A strand of the MATH domain-containing protein from Caenorhabditis nigoni offers backbone hydrogen-bonding groups amid aromatic and basic side chains, with a loop and a helix close by. A binder must satisfy polar groups and cover greasy surface in the same small area. All structures and binding effects here are a prediction model's estimates, not measurements.

Target: MGTSKREFSMKLVVDSISSMEDGREYSVTEEHFGVPWKIKVLNLDGSLSFFLYCLQPKNGTWSIETILEFKVSTGIDSFSSKHKRRYQNSDRDSQIEWGWSNLVSAQRMVDHSEGRNNSETIFEIKVEIKSMTGCGKENLRNFDESVKECSDVVLVVKDREF

Starting minibinder: MKTVTSYLKDIELEASYDEETGIITIVFTNDDEEMMEVSFNVYTFEELLQNLLAYVGEMGVDVTYEEVEKAQEEFYELYERIVN

A model of the two together, with the target as the first chain:
């Protein structure tokens, strides 16, 4: 019996917040559980943004229920948060990004770190997947051929990888 | 123990401080379900508090400006207890 959680983590590292160009997007993209994920970090006018994108194509109906843990650390300063979040696409609703905007003043973190050392700034997101529907590596279901009246013969079996 | 509980409408905010690490943790709970947990260094508390309470108000919780201000005062009292 498997008791392992479906989880992964992604990191984006910069030399320092002061080395980030204003308005420049810094990002890392990785595939996990058959879904492409992207970290996006942006320092714009002293406002630091830190987001996780689900890059699953916006066709079809799908949803991913997650617990997201965001961490930012500079060696002496840290911030972390943990939320339940849903990524989704449907004909009427699409939500592909979650994160923080303007929560931590980039200038405050720069001032603090430059007084001590020039440690790297690490942006890390830990993702626990609670459910996936219509995308990624769903659990496959076998049809029982002894059930002649199965009305769910159109159940989707996803058997693809990217 | 350095724990303070406050409320923003139906959302319970429980802040705790770990003296060994210098980290404040705030847990947000609605109807006995944890909505969010954040942790940060006490040195950034004042700036983060204002943004954090604004963020909670935007989470779809129907709160008034006065309720946010009341919660800010209670968390400023926590901050003062920690640094003084």
């Amino acid at each position: 019996m498997g008791t392992s959680k479906r989880e992964f983590s992604m990191k984006l590292v910069v030399d320092s917040i002061s080395s980030m160009e204003d308005g420049r997007e810094y990002s890392v993209t990785e595939e996990h559980f058959g879904v492409p994920w992207k970290i996006k970090v942006l320092n714009l006018d002293g406002s630091l943004s830190f987001f996780l994108y689900c890059l699953q194509p916006k066709n079809g109906t799908w949803s991913i229920e997650t617990i997201l843990e965001f961490k930012v650390s500079t060696g002496i300063d840290s911030f972390s948060s943990k939320h339940k979040r849903r990524y989704q696409n449907s004909d009427r609703d699409s939500q592909i990004e979650w994160g923080w905007s303007n929560l931590v003043s980039a200038q405050r973190m720069v001032d603090h770190s430059e007084g001590r050392n020039n440690s790297e700034t690490i942006f890390e997101i830990k993702v626990e997947i609670k459910s996936m529907t219509g995308c990624g590596k769903e659990n496959l279901r076998n049809f029982d051929e002894s059930v002649k009246e199965c009305s769910d013969v159109v159940l989707v079996v996803k058997d693809r990888e990217f | 123990m350095k724990t303070v509980t406050s409320y923003l409408k139906d959302i319970e905010l429980e802040a705790s401080y770990d003296e060994e690490t210098g980290i404040i943790t705030i847990v947000f709970t609605n109807d006995d379900e944890e909505m969010m947990e954040v942790s940060f260094n006490v040195y950034t508390f004042e700036e983060l508090l204002q943004n954090l309470l604004a963020y909670v108000g935007e989470m779809g919780v129907d709160v008034t400006y006065e309720e946010v201000e009341k919660a800010q005062e209670e968390f400023y009292e926590l901050y003062e207890r920690i640094v003084n």

The binder initially pairs its fourth strand with the target's Ser80 and Lys82 and lays its first helix over Trp100 and Leu103. Swaps always refer to the binder, and the residues they contact belong to the target.

The first mutant changes glutamate 47 to aspartate and leucine 48 to tyrosine, both in the first helix. Glu47 hydrogen-bonds to the Ser105 backbone, and Leu48 rests against Leu103. Given these swaps, the model would expect unaltered binding. Asp47 forms a salt bridge with Arg108 and Tyr48 meets Phe79 and Val104, apparently an even trade. The starting design remains the current lead.

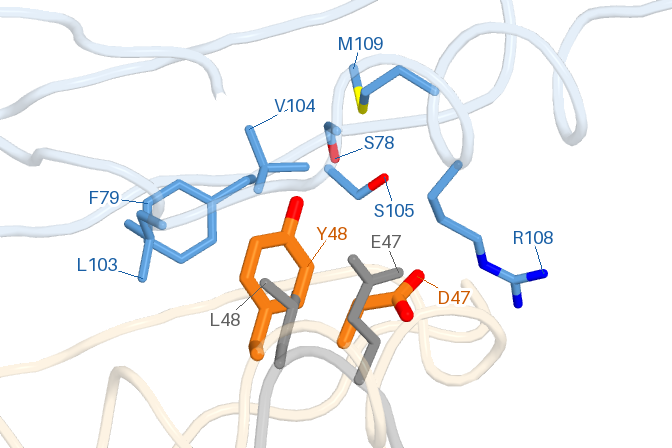
Leucine 48 to tyrosine and glutamate 47 to aspartate near Phe79, Leu103 and Arg108, with old side chains gray, new ones orange and target residues blue. Dashes in these pictures mark polar contacts in a single prediction; the discussion ignores those that don't recur across predictions.

The next mutant combines asparagine 41 to lysine, in the strand, with alanine 54 to tyrosine, in the helix. Asn41 touches Asp77 and hydrogen-bonds to the Ser78 backbone; Ala54 makes no lasting contact. By the model's reckoning, this is a stronger binder, and it becomes the current lead. Lys41 bonds to the Ile76 backbone, while Tyr54 covers Trp100, Asn102, Leu103 and Val104 and bonds to the Asn102 backbone. The ring plausibly fills space that alanine leaves empty, although neither swap is tested alone.

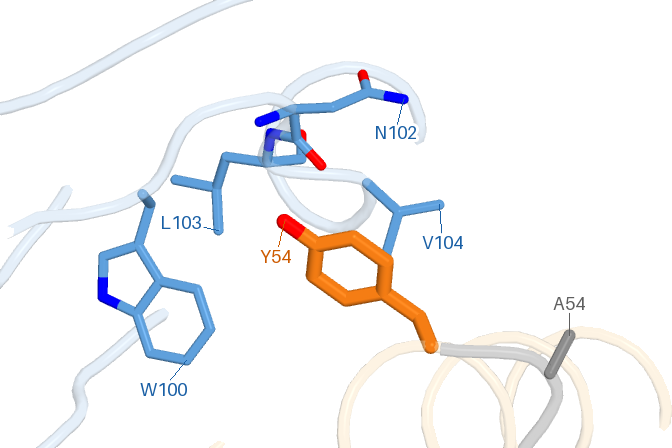
Alanine 54 to tyrosine beside Trp100, Asn102, Leu103 and Val104, with the old binder laid onto the new pose.

Asparagine 51 to isoleucine alters a helix residue that now hydrogen-bonds to Ser105. The predicted binding outcome, against the current lead, is a loss, and the swap is dropped. Ile51 only grazes Ser105, and the binder's Tyr54 leaves Leu103. Isoleucine's side chain cannot hydrogen-bond, which may matter in these surroundings.

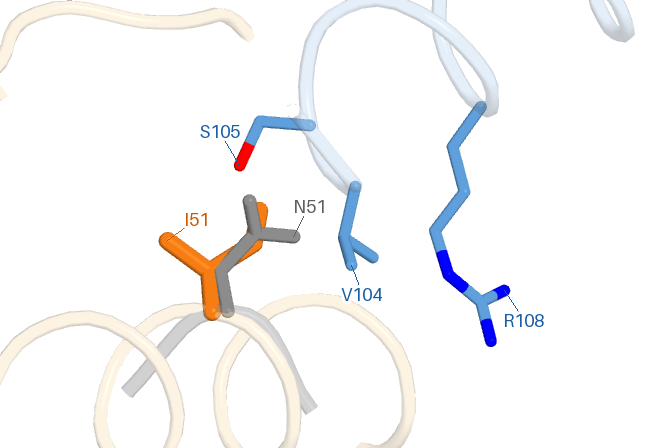
Asparagine 51 to isoleucine near Val104, Ser105 and Arg108.

Another mutant joins methionine 36 to aspartate, asparagine 51 to isoleucine and tyrosine 55 to threonine. Met36, in the strand, lies against His83 and Trp100. In the helix, Asn51 and Tyr55 both bond to Ser105, and Tyr55 also covers Phe79 and Trp100. Modelled affinity probably rises above the current lead's, and all three swaps are kept. Asp36 hydrogen-bonds to His83 and forms a salt bridge with Arg85, so its charge appears to suit this basic patch. Ile51 and Thr55 make only light contact, while the binder's Val38 gains Ser81 and Trp100. Ile51 may be tolerated here or simply outweighed by its companions.

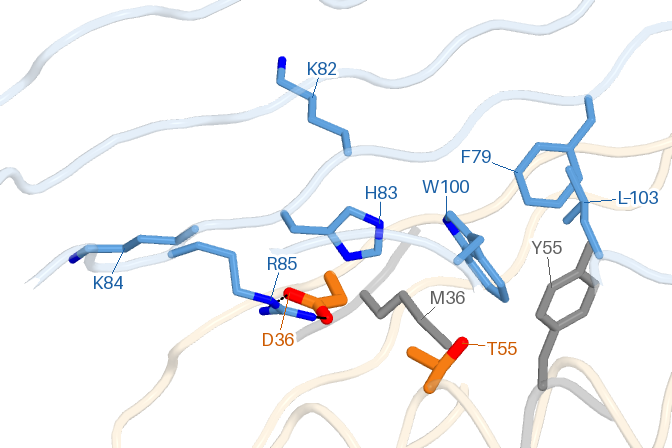
Methionine 36 to aspartate and tyrosine 55 to threonine near Phe79, His83, Arg85 and Trp100.

Phenylalanine 40 to leucine shrinks a strand residue that leans on Phe79. The bottom line is that predicted binding is unaffected, so Phe40 stays. Leu40 merely brushes Ser78 and Phe79, while the binder gains contacts with Lys84 and Trp100 elsewhere. An aromatic ring seems unnecessary here.

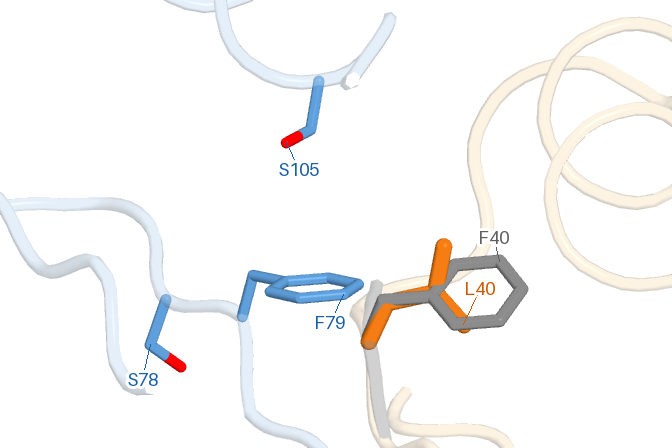
Phenylalanine 40 to leucine beside Ser78 and Phe79.

Glutamine 50 to tyrosine replaces a helix residue touching Val104. Given this swap, the model would expect improved binding, and the mutant becomes the current lead. Tyr50 retains Val104, adds Asn102 and hydrogen-bonds to the Ser101 backbone, while the binder's Ile51 settles against Trp100. A ring bearing a polar group probably suits this loop by covering it and bonding to it at once.

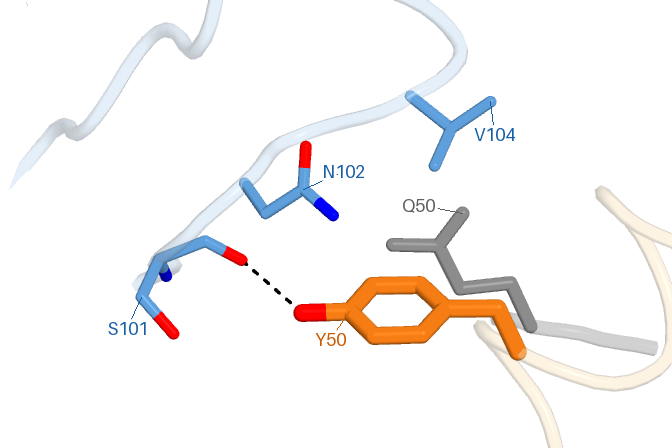
Glutamine 50 to tyrosine beside Ser101, Asn102 and Val104.

Aspartate 36 to methionine restores the original residue in place of the one bonded to His83 and Arg85. By the model's reckoning, this is a far weaker binder, and Asp36 stays. Met36 lies against His83 and Trp100 but makes neither polar bond, and the binder's Tyr50 loses its bond to Ser101. This single swap suggests that the carboxylate is worth much more here than nonpolar contact.

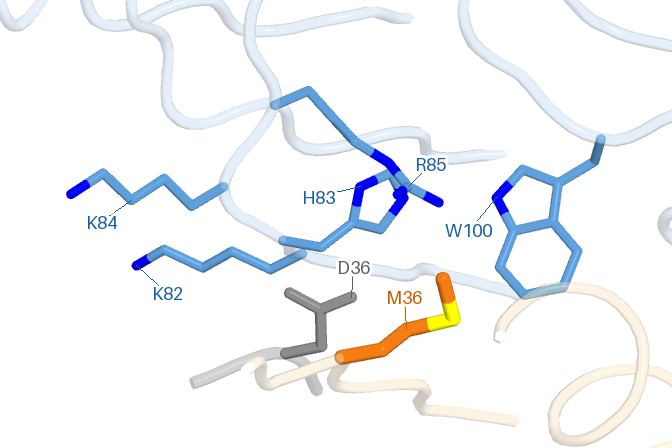
Aspartate 36 to methionine near His83, Arg85 and Trp100.

The following mutant carries aspartate 36 to glutamine, valine 38 to alanine and glutamate 47 to glutamine. Asp36 engages His83 and Arg85; Val38, in the strand, sits against Phe79, Ser81 and Trp100; and Glu47 now touches Val104 and pairs with Arg108. The predicted outcome is a large loss, and the mutant is discarded. The model cannot place this binder reliably, so its contacts are unknown. Removing acidic charges and trimming a hydrophobic side chain could each contribute.

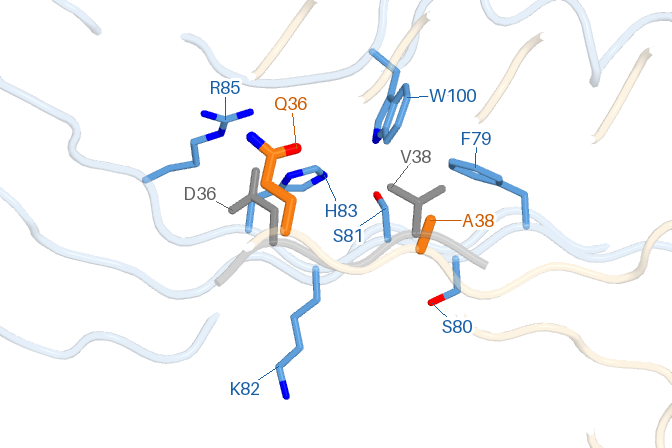
Aspartate 36 to glutamine and valine 38 to alanine near Phe79, His83, Arg85 and Trp100.

Glutamate 58 to glutamine neutralizes a helix residue lying against Trp98. Modelled affinity probably climbs above the current lead's, and the swap is adopted. Gln58 keeps the same contact, while the binder's Glu33 forms a salt bridge with Lys84 and its Met35 pairs with that residue's backbone. A neutral amide may sit more comfortably beside the indole, but the contacts leave the cause uncertain.

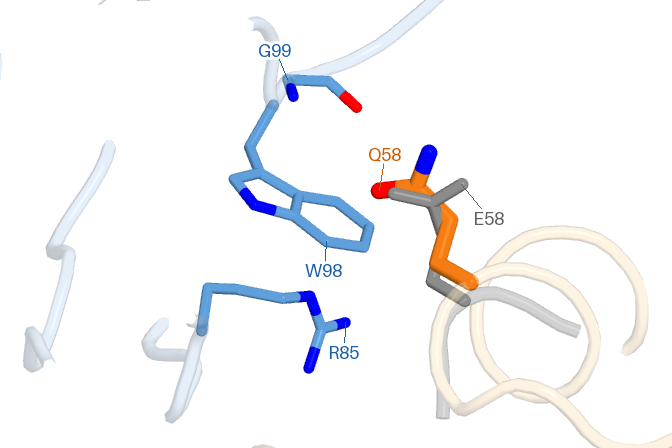
Glutamate 58 to glutamine near Arg85, Trp98 and Gly99.

Phenylalanine 40 to leucine returns with valine 42 to isoleucine, in a loop, and valine 68 to threonine, in the second helix. Only Phe40 has a steady partner, Phe79. The bottom line is essentially unchanged predicted binding, and none is retained. Leu40 still contacts Phe79, again suggesting that either hydrophobic side chain serves; Ile42 and Thr68 remain off the interface.

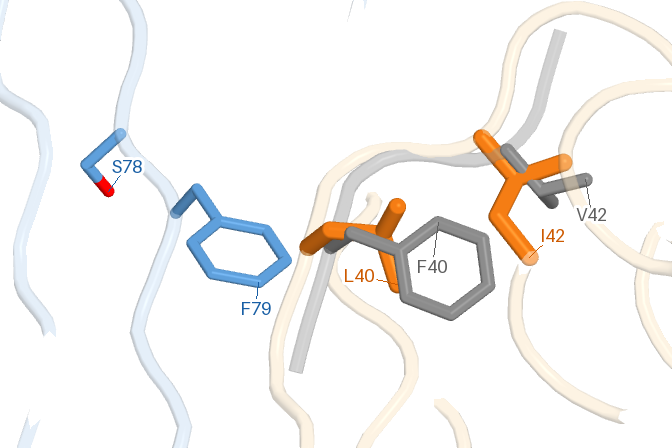
Phenylalanine 40 to leucine and valine 42 to isoleucine, with Ser78 and Phe79.

Valine 68 to threonine is then tested alone, at a position with no regular target contact. Given this swap, the model would expect much the same binding, and the current lead stands. The added hydroxyl is presumably too distant to matter.

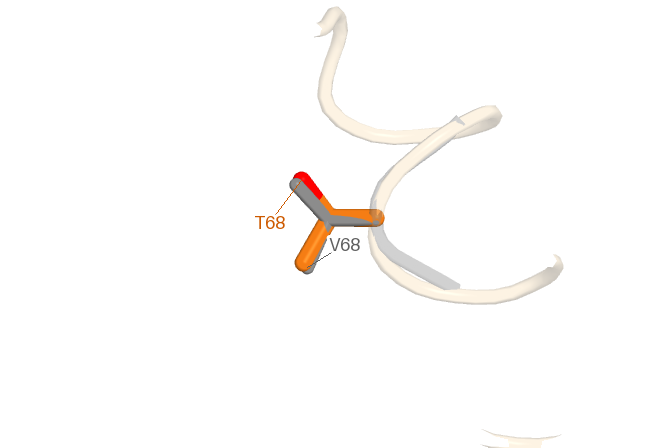
Valine 68 to threonine, with no target residue near enough to draw.

Glutamine 72 to glutamate adds a charge to the second helix, also away from the target. By the model's reckoning, this mutant binds about as well as the current lead, which is kept. Glu72 finds no partner, and the binder's Tyr43 loses a hydrogen bond to His112 at no evident cost.

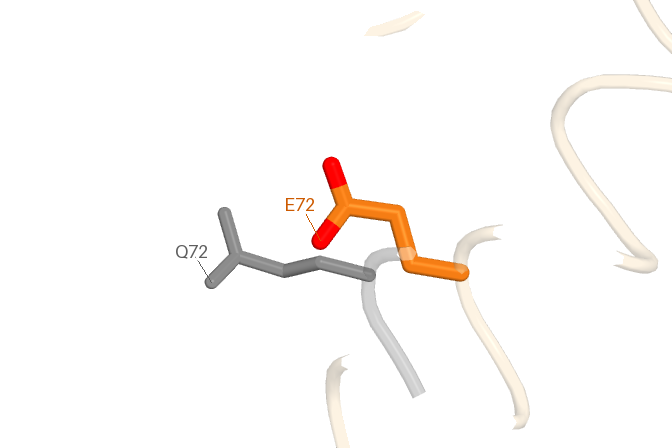
Glutamine 72 to glutamate, with no target residue close enough to show.

Glutamine 58 to proline revisits the helix position against Trp98. The predicted outcome is a heavy loss, so Gln58 stays. Pro58 only skims Arg85 and Trp98, and the binder's Met35 and Tyr43 lose contacts farther away. Proline lacks a backbone amide hydrogen and probably distorts the helix, disturbing the wider fit.

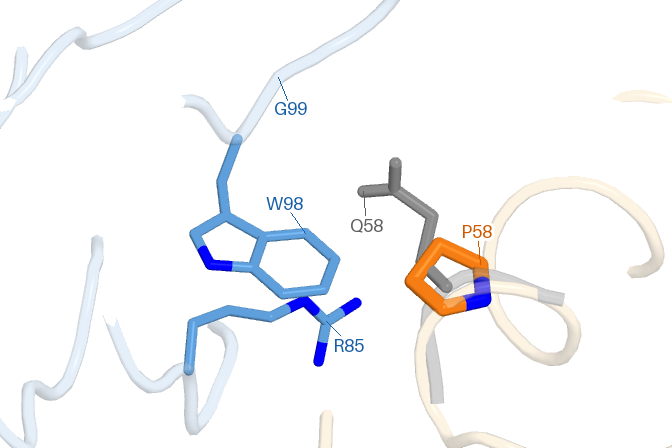
Glutamine 58 to proline near Arg85, Trp98 and Gly99.

A further mutant combines aspartate 36 to tryptophan, glutamate 37 to tryptophan and tyrosine 50 to phenylalanine. Asp36 bonds to His83 and Arg85, Glu37 pairs backbone to backbone with Lys82, and Tyr50 touches Asn102 and bonds to Ser101. Modelled affinity probably sinks far below the current lead's, and the swaps are dropped. Trp37 preserves the pairing, but Trp36 and Phe50 touch their neighbors without polar bonds, and the binder's bonds to Lys84 disappear. Losing the aspartate is a likely cause, though the other swaps may contribute.

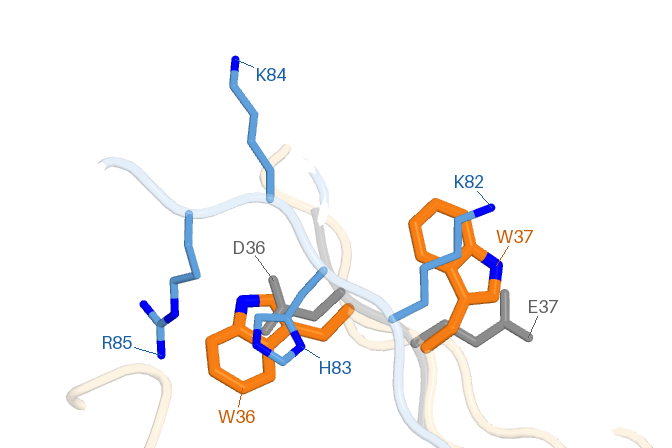
Aspartate 36 to tryptophan and glutamate 37 to tryptophan along Lys82, His83, Lys84 and Arg85.

Glutamate 33 to leucine, glutamate 37 to arginine and tyrosine 50 to tryptophan are tried together. Glu33, in the strand, forms a salt bridge with Lys84, Glu37 pairs with Lys82, and Tyr50 engages Ser101 and Asn102. The bottom line is no clear change in predicted binding, and the current lead stands. Leu33 gives up the bridge, Arg37 keeps the backbone pairing, and Trp50 bonds to the backbones of Ser101 and Asn102. Tryptophan seems able to stand in for tyrosine, although gains and losses could be cancelling.

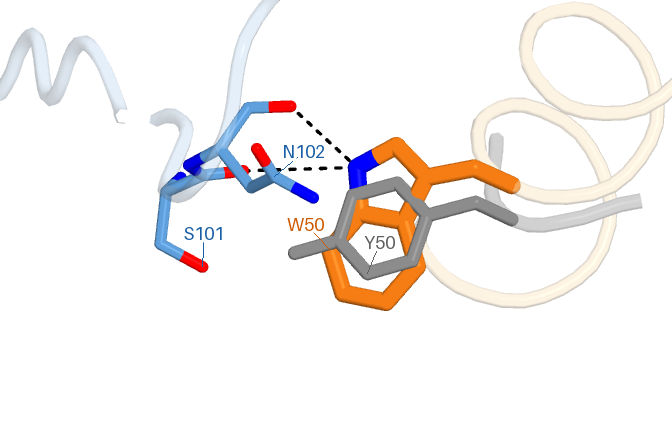
Tyrosine 50 to tryptophan beside Ser101 and Asn102.

Glutamate 37 to asparagine changes only the strand residue paired with Lys82. Given this swap, the model would expect unaltered binding, so Glu37 remains. Asn37 makes the same backbone bond, which probably explains why side-chain charge matters little here.

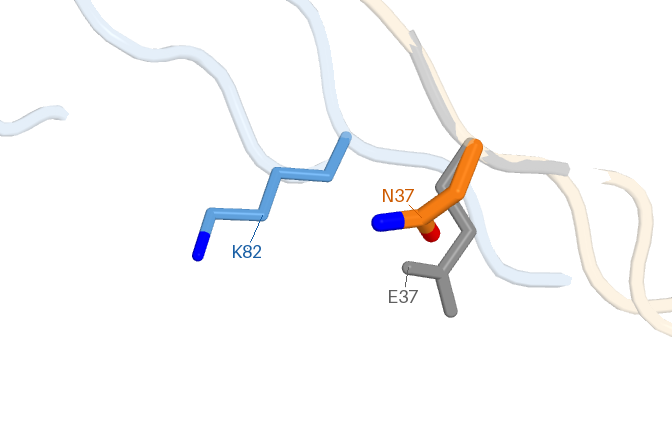
Glutamate 37 to asparagine beside Lys82.

The best design overall is the mutant that introduces Gln58, which also carries Asp36, Lys41, Tyr50, Ile51, Tyr54 and Thr55. Its interface is confidently modelled, and it is predicted to bind far better than the starting design.

Final minibinder: MKTVTSYLKDIELEASYDEETGIITIVFTNDDEEMDEVSFKVYTFEELLYILLYTVGQMGVDVTYEEVEKAQEEFYELYERIVN

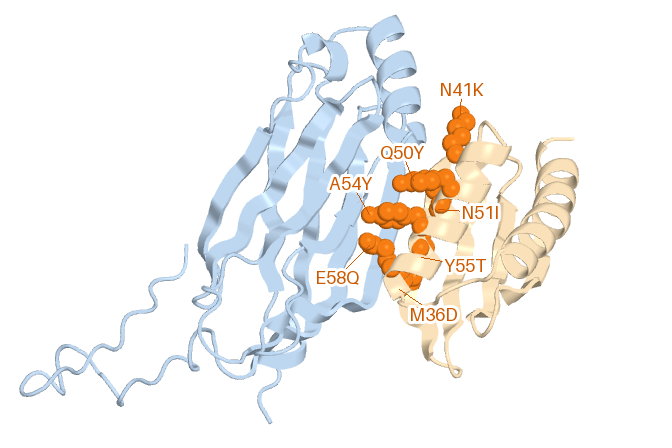
The whole final complex, with the target pale blue, the binder pale orange and side chains that differ from the start as orange spheres.

Against this target, the predictions favor a strand whose backbone at binder positions 35, 37 and 39 pairs with the target's Lys84, Lys82 and Ser80. The clearest side-chain preference is for aspartate at 36, facing His83 and Arg85. The favored design keeps Val38 and Ile51 against Trp100 and Glu47 beside Arg108, though their separate benefits are unproven, and either phenylalanine or leucine at 40 suits Phe79. Along the helix, the model favors an aromatic hydrogen-bond donor at 50 for the Ser101 loop, tyrosine at 54 over Gly99 and Trp100, and neutral glutamine at 58 against Trp98. It disfavors proline at 58 and every tested mutant that gives up Asp36, while the swaps tried away from the interface bring no predicted gain.